# A minibinder interface on a Burkholderiales leucine-binding domain protein

A methionine on one of the target's strands lay at the heart of this site, touched by a leucine and three phenylalanines of the starting minibinder. The target was a leucine-binding protein domain-containing protein from Burkholderiales, possibly a single domain of it.

Target sequence: MTMHRWLLLLALLLSGPPGRADEIVVGQSLPLTGPLGEAGRNVKDGIDAYLARAQRDGLLGRHKLVWRALDDGYSVERHVQNIRQLVVKDKVDALGLSAGTSHIDAAYPMMREAGTPLIGAMTGASALHGAQRALIYHLRASYAEEVRQLVAQAVSVRQRRVFAVWQDDGLGRDAFAALETALRGAGIELVGQQGVALAEMDGAALAASVRAAKPDALFALCVTPCGVKLLSGLAADSGVTRPTPYMLSIVNGEVLAKSVGPAARGTVISQVMPNPRLATSPLVQRYQQDMRSHMGRDEFSYFSLEGYVAAMVTVEAARTALAASPRRSMQDAMKLMLRREIEGIPVSGGDDPGVRPHPVTLSMIGNGGRLIH

Starting binder: MKKDLFDRVEEALKEQNVEKGSSFTITIYKSELPRLASVNLFIAFYLGVDPKDVDASTTEHSDGTATATIDIKR

In silico complex, binder last:
Amino acid sequence: MTMHRWLLLLALLLSGPPGRADEIVVGQSLPLTGPLGEAGRNVKDGIDAYLARAQRDGLLGRHKLVWRALDDGYSVERHVQNIRQLVVKDKVDALGLSAGTSHIDAAYPMMREAGTPLIGAMTGASALHGAQRALIYHLRASYAEEVRQLVAQAVSVRQRRVFAVWQDDGLGRDAFAALETALRGAGIELVGQQGVALAEMDGAALAASVRAAKPDALFALCVTPCGVKLLSGLAADSGVTRPTPYMLSIVNGEVLAKSVGPAARGTVISQVMPNPRLATSPLVQRYQQDMRSHMGRDEFSYFSLEGYVAAMVTVEAARTALAASPRRSMQDAMKLMLRREIEGIPVSGGDDPGVRPHPVTLSMIGNGGRLIH
Amino acid sequence: MKKDLFDRVEEALKEQNVEKGSSFTITIYKSELPRLASVNLFIAFYLGVDPKDVDASTTEHSDGTATATIDIKR
């Protein structure tokens, strides 16, 4: 090969395209396996449906968004290991929607050191709010607000005797403290309570405790498998006065209904996302369209809609970051999102409540195991 | 009567053309009486009314059933 040919080849290798594409890397840790794996996979489906739309519509122009999701199986230890990989080693630009109160709280020191924002937390725990958690941005209402709405429903049907089962971790402790406050304010008696470890629940023993206390309302402040064990235990107990069950938005009502059967009917579940099956808004209409395109079928859930919403807010933050030259950090972009409402979804963070409160609605497991809204 | 309680309540709502501001009756088992708060919530969701406006009164019978009279005030 002659010297001229080598120089021409080298010149081609040194020639880049006009303008440099930039890349935003979003890391995520969520349960894709284990007791919450179905909910986590639904969340990821919603994220992927929106990311496919963003690519089709060219929302980032020549720039790219890379989404790296890691499975934590709802383990605090694995969550912290994943965040160390994403934040400390890989130095991602932002963290995407994560689950677990104790999980996120344990990982927060690494986020604070790096200045890495978390865009959406699938938890309403108060410990993840306030100025000391300024890197966490919220797309959903707090557990305190969910509990207030559930207690108001119990008041509306004149229930006065509450039994509470709560998951003995950051989720259940926060929600139970909110419940104690709401019951005191409403003059409703807490006739019994039981903290539970998810892996060690005894449904029959819980049913016996509930039966002995004779509540008219049962608050299950825990994730779906805990609700399943509790209601299945009650259903198997022949001595039953059946209290109305009340559960938080982190419970998968369809899984509860399928696993428990008719005994799940009448369960009231608070919701912190729009109804994924009611396509009366542009957000839900596009969500349904994008889910159909991505999944090849009508597969709608509150969890996939929350994933869809979180990806939507994340892409908008990426667009905001890339609109500046030099580009903003994702944290600086998220500070601007606090002054906006994206498709009717407000963003809050730190001690900033955003442009309006996050809404809570109620649903009930009705006939055929379907949610009524 | 082996249908689920909520199926029977829905049937009664339809068969009797129950609307806001009306009342209806349904026969239930005495063992189902503790579930009336859940029934009132279901009726409220079904009709789109405030649960406080759904009242139930019952008359128990010797054959192990009860008649529930459900009043929807609004």

Every structure and outcome here came from computational prediction, with nothing measured at the bench. Each mutant was built on and compared with the reference, the best design up to that point, and its edits were kept only where stated. Residues numbered up to 74 belong to the binder, and higher numbers to the target.

## The two binder helices

The first mutant, E10D/L41Y, altered both helices. On helix 1, Glu10 had hydrogen-bonded to the target's Asn367, while on helix 2, Leu41 had rested against Gln153, Val157 and Met364. The mutant ranked far worse than the starting design. It could not be placed reliably on the target, and this pair alone could not show whether the shorter acid or the larger ring was responsible.

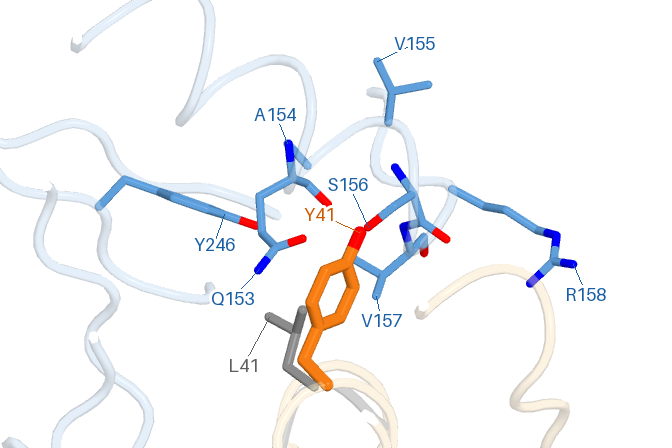
L41Y overlaid on the reference pose near Gln153, Val157 and Tyr246, with the old side chain gray, the new one orange and target residues blue. Throughout, dashed lines are the polar contacts of just the one model drawn; the discussion ignores those that don't recur across predictions.

E10Y/A37Q replaced the same glutamate along with Ala37, which touched Val157 and Gln159. Predicted affinity was about the same. Tyr10 leaned on Asn367 and Gln37 hydrogen-bonded to Gln159. Elsewhere, new contacts formed with Pro262, Gly366 and Gly368, while Phe6 lost its backbone hydrogen bond to Asn367, so gains and losses may have cancelled.

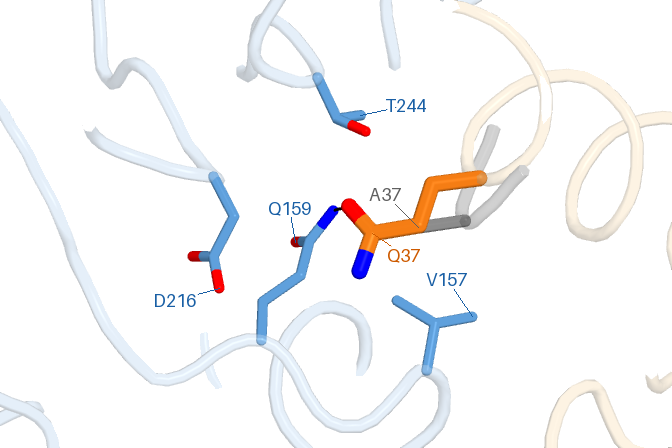
A37Q with the target's Val157, Gln159, Asp216 and Thr244.

N40R changed a helix 2 asparagine that had no consistent contact with the target. It scored above the starting design and became the reference. Arg40 lay along Val157 and hydrogen-bonded to its backbone. That extra reach apparently outweighed both the nearby positive charge of Arg158 and the loss of contact between Phe6 and Met364 and between Leu41 and Gln153.

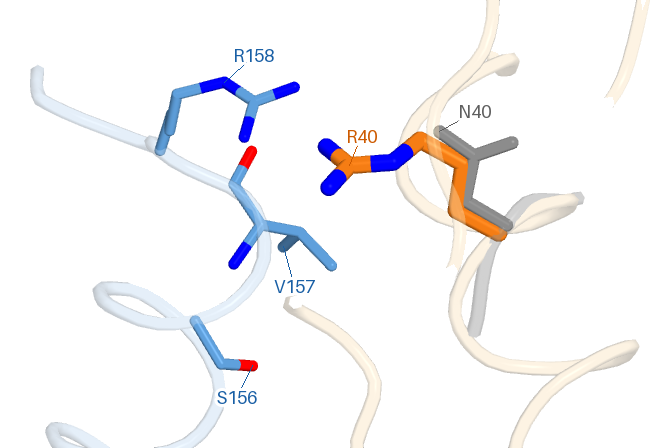
N40R beside the target's Ser156, Val157 and Arg158.

## The acidic patch and the hydrophobic center

D4W put tryptophan in place of a loop aspartate that lay against Arg265 and formed a salt bridge with it. The edit was predicted to weaken binding. Trp4 settled on Pro262 instead, and this nonpolar contact was probably a poor trade for the charge pair.

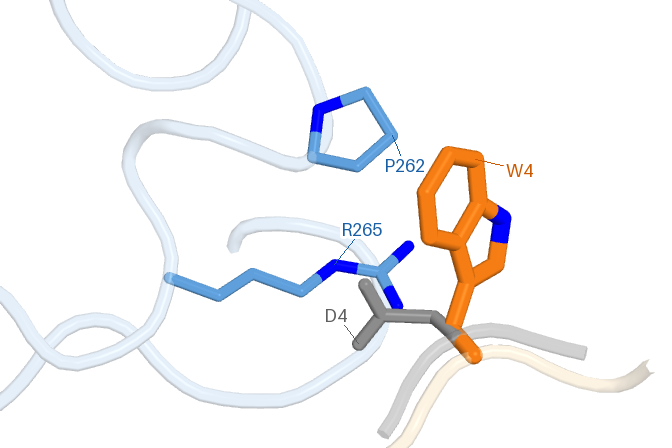
D4W with the target's Pro262 and Arg265.

L41Y was next made alone, at a leucine now touching Val157 and Met364. Predicted affinity was far lower. Again no dependable pose emerged, suggesting that this spot could not accommodate tyrosine's bulk or polar hydroxyl. The edit could by itself account for the first mutant's result.

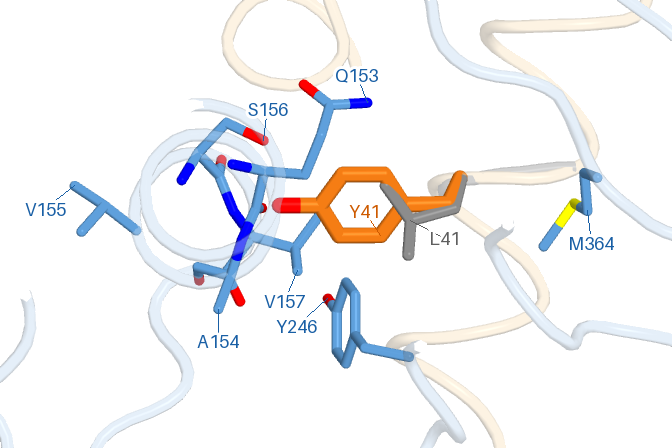
L41Y superimposed on the reference pose among the target's Gln153, Val157, Tyr246 and Met364.

## The polar rim

E10K/R40K placed lysines where Glu10 had bonded to Asn367 and Arg40 to the Val157 backbone. This mutant scored far below the reference. Its placement was too uncertain to read contacts from. Charge reversal at position 10, loss of arginine's branched hydrogen-bonding group at 40, or both might have been the cause.

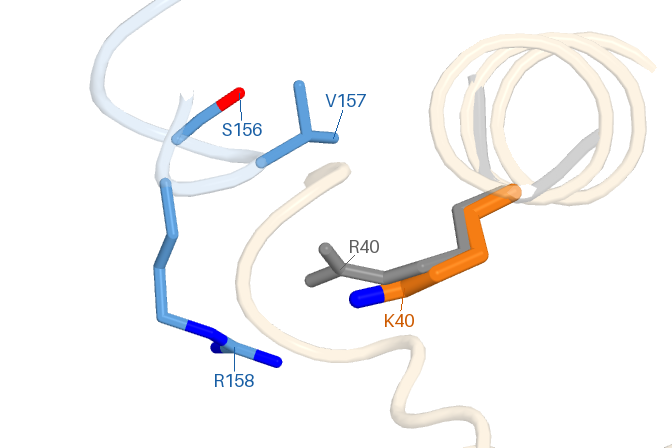
R40K laid onto the reference pose by the target's Ser156, Val157 and Arg158.

E10L changed only the glutamate bonded to Asn367. The ranking was essentially unchanged. Leu10 still touched Asn367, which suggested that the hydrogen bond was dispensable when a leucine supplied contact in its place.

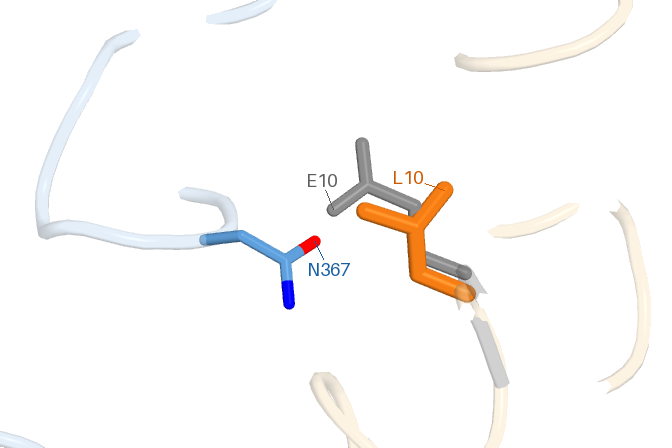
E10L next to the target's Asn367.

In the loop before helix 2, P34S replaced a proline that only grazed Arg242. The mutant scored level with the reference. Ser34 met Thr241 and hydrogen-bonded to the Arg242 backbone, and Leu41 regained Gln153. The loss of proline's rigidity may have offset these additions.

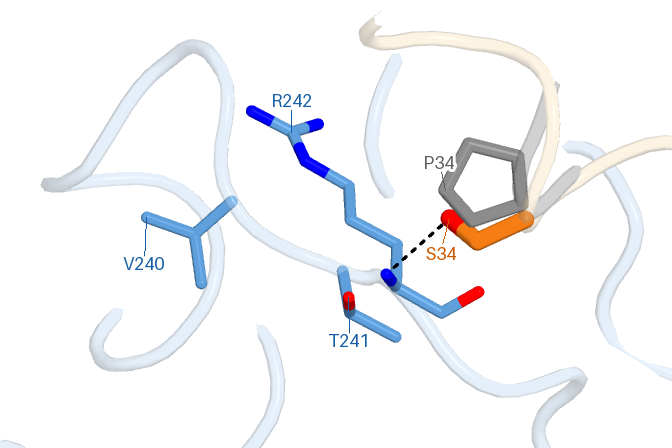
P34S alongside the target's Val240, Thr241 and Arg242.

D7Y/R40D exchanged Asp7, a helix 1 salt-bridge partner of Arg265, and Arg40, which held the Val157 backbone. Predicted affinity was lower. Tyr7 made a backbone hydrogen bond to Asn367 and Leu41 recovered Gln153, but the salt bridge was gone and Asp40 scarcely reached Val157. Either loss could explain the decline.

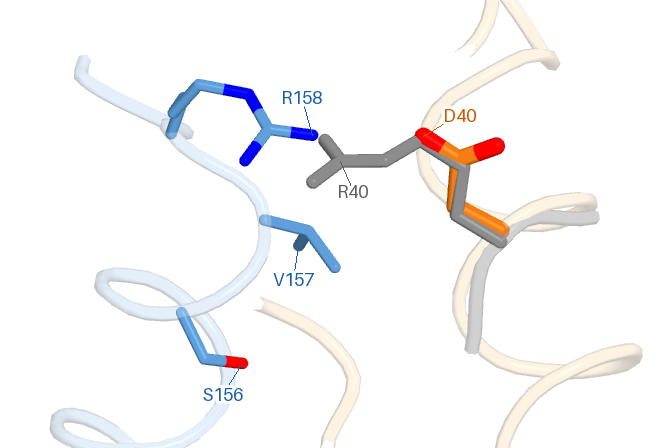
R40D near the target's Ser156, Val157 and Arg158.

## The loop facing Ser156

V9L/P51A combined an edit at Val9, a helix 1 residue without a lasting target contact, with one at Pro51, a loop residue resting on Ser156. The pair was predicted to strengthen binding, and both edits joined N40R in the reference.

Leu9 still made no regular contact, and Ala51 only brushed Gln153, Ser156 and Val157. However, Arg40 added a hydrogen bond to the Ser156 backbone, Leu41 regained Gln153 and Phe45 reached Val268, while Asp4 kept only its salt bridge to Arg265. The binder may have seated itself differently, though neither edit could be credited alone.

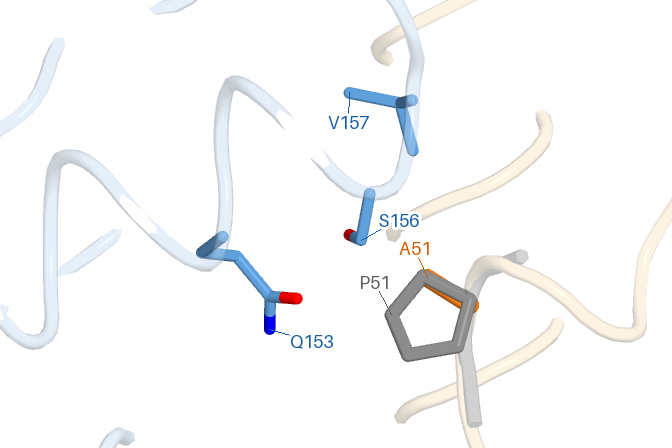
P51A facing the target's Gln153, Ser156 and Val157.

A51K then put a long, charged side chain where alanine had skimmed those same target residues. It ranked far worse. Lys51 pressed against Gln153, and Phe45 lost Val268, so the lysine perhaps disturbed the seating of helix 2.

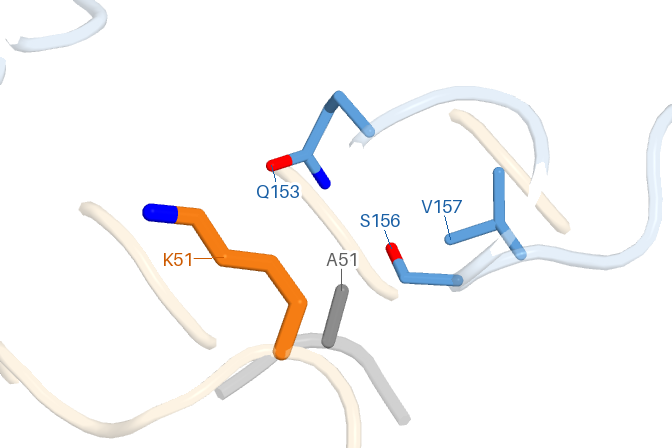
A51K with the target's Gln153, Ser156 and Val157.

## The surface from Gly266 to Arg242

F6R replaced a helix 1 ring that lay over Arg265 and Gly266, at a residue with a backbone hydrogen bond to Asn367. Predicted affinity fell sharply. Arg6 retained that bond and still touched Arg265, but no longer Gly266. Asp4 also lost its salt bridge, and Arg35 its contact with Arg242. A positive charge beside Arg265 probably unsettled a patch suited to a neutral ring.

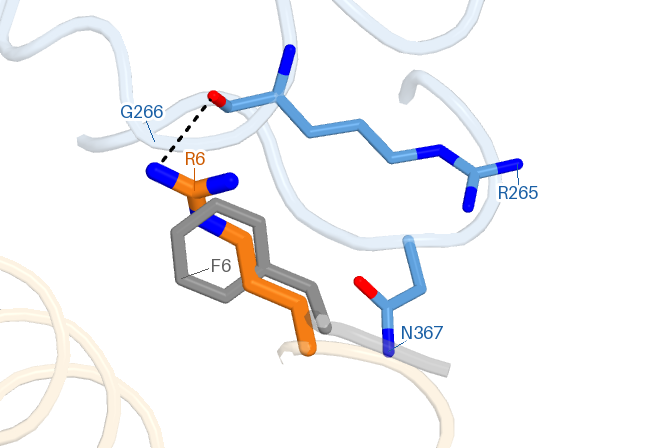
F6R against the target's Arg265, Gly266 and Asn367.

S38N/A51K enlarged Ser38, which hydrogen-bonded to Thr244 from helix 2, and Ala51, with its light contacts around Ser156. The mutant scored far below the reference, and its binding pose could not be assigned with confidence. Since A51K had been very costly alone, the effect of Asn38 remained unknown.

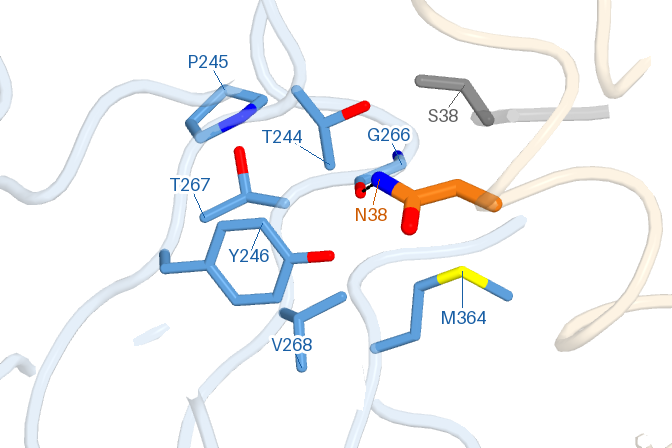
S38N placed on the reference pose near the target's Thr244, Tyr246 and Met364.

E10Q/R35E neutralized Glu10, which touched and bonded to Asn367, and reversed the charge of Arg35, a loop residue lying against Arg242. It was predicted to weaken binding greatly. Gln10 stayed against Asn367 without the hydrogen bond, while Glu35 made only glancing contact with Thr241 and Arg242 and formed no salt bridge. The earlier tolerance of E10L pointed toward R35E as the cause, but no mutant isolated it.

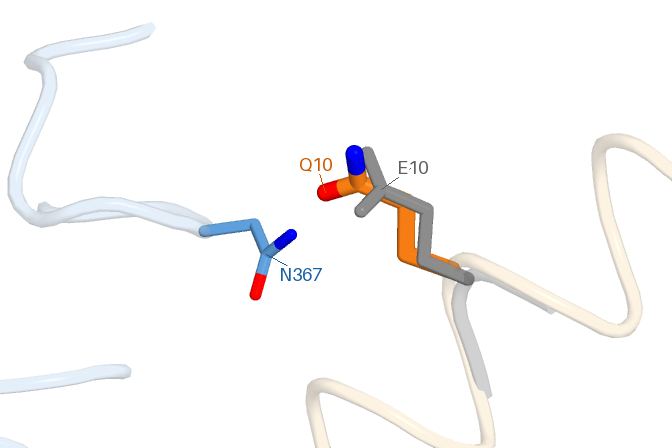
E10Q beside the target's Asn367.

## The whole interface

The best design was V9L/N40R/P51A, which ranked far better than the start and had a confidently predicted interface.

Final binder: MKKDLFDRLEEALKEQNVEKGSSFTITIYKSELPRLASVRLFIAFYLGVDAKDVDASTTEHSDGTATATIDIKR

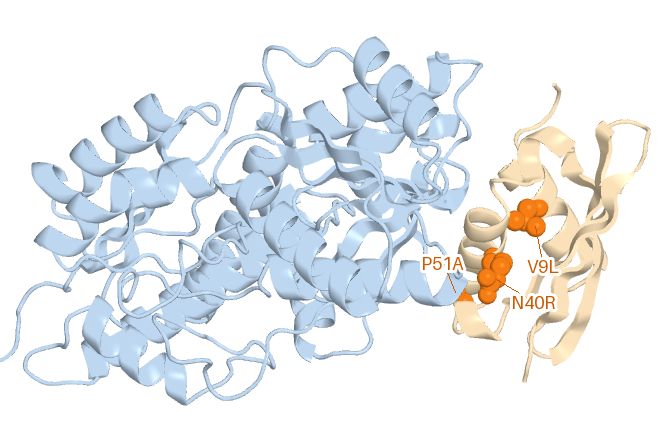
The final complex, with the target pale blue, the binder pale orange and the side chains changed by V9L/N40R/P51A as orange spheres.

The predictions favored a hydrophobic center of Leu41, Phe42 and Phe45 around the target's Met364, although those phenylalanines were never edited. On one flank they favored a neutral ring at position 6 over Gly266, with acids at 4 and probably 7 pairing with Arg265. On the other, they favored arginine at 40 reaching the backbone of Ser156 and Val157, and a small alanine at 51, introduced together with leucine at 9. Arg35 against Arg242, Ser38 bonded to Thr244 and Asp55 paired with Arg158 also lined the interface, though none was tested alone.

Position 10 accepted leucine and position 34 serine, without predicted gain. The predictions argued against tyrosine at 41, arginine at 6, lysine at 51 and tryptophan at 4. Evidence from paired edits also suggested caution about replacing Arg40 or reversing the charge at 10 or 35.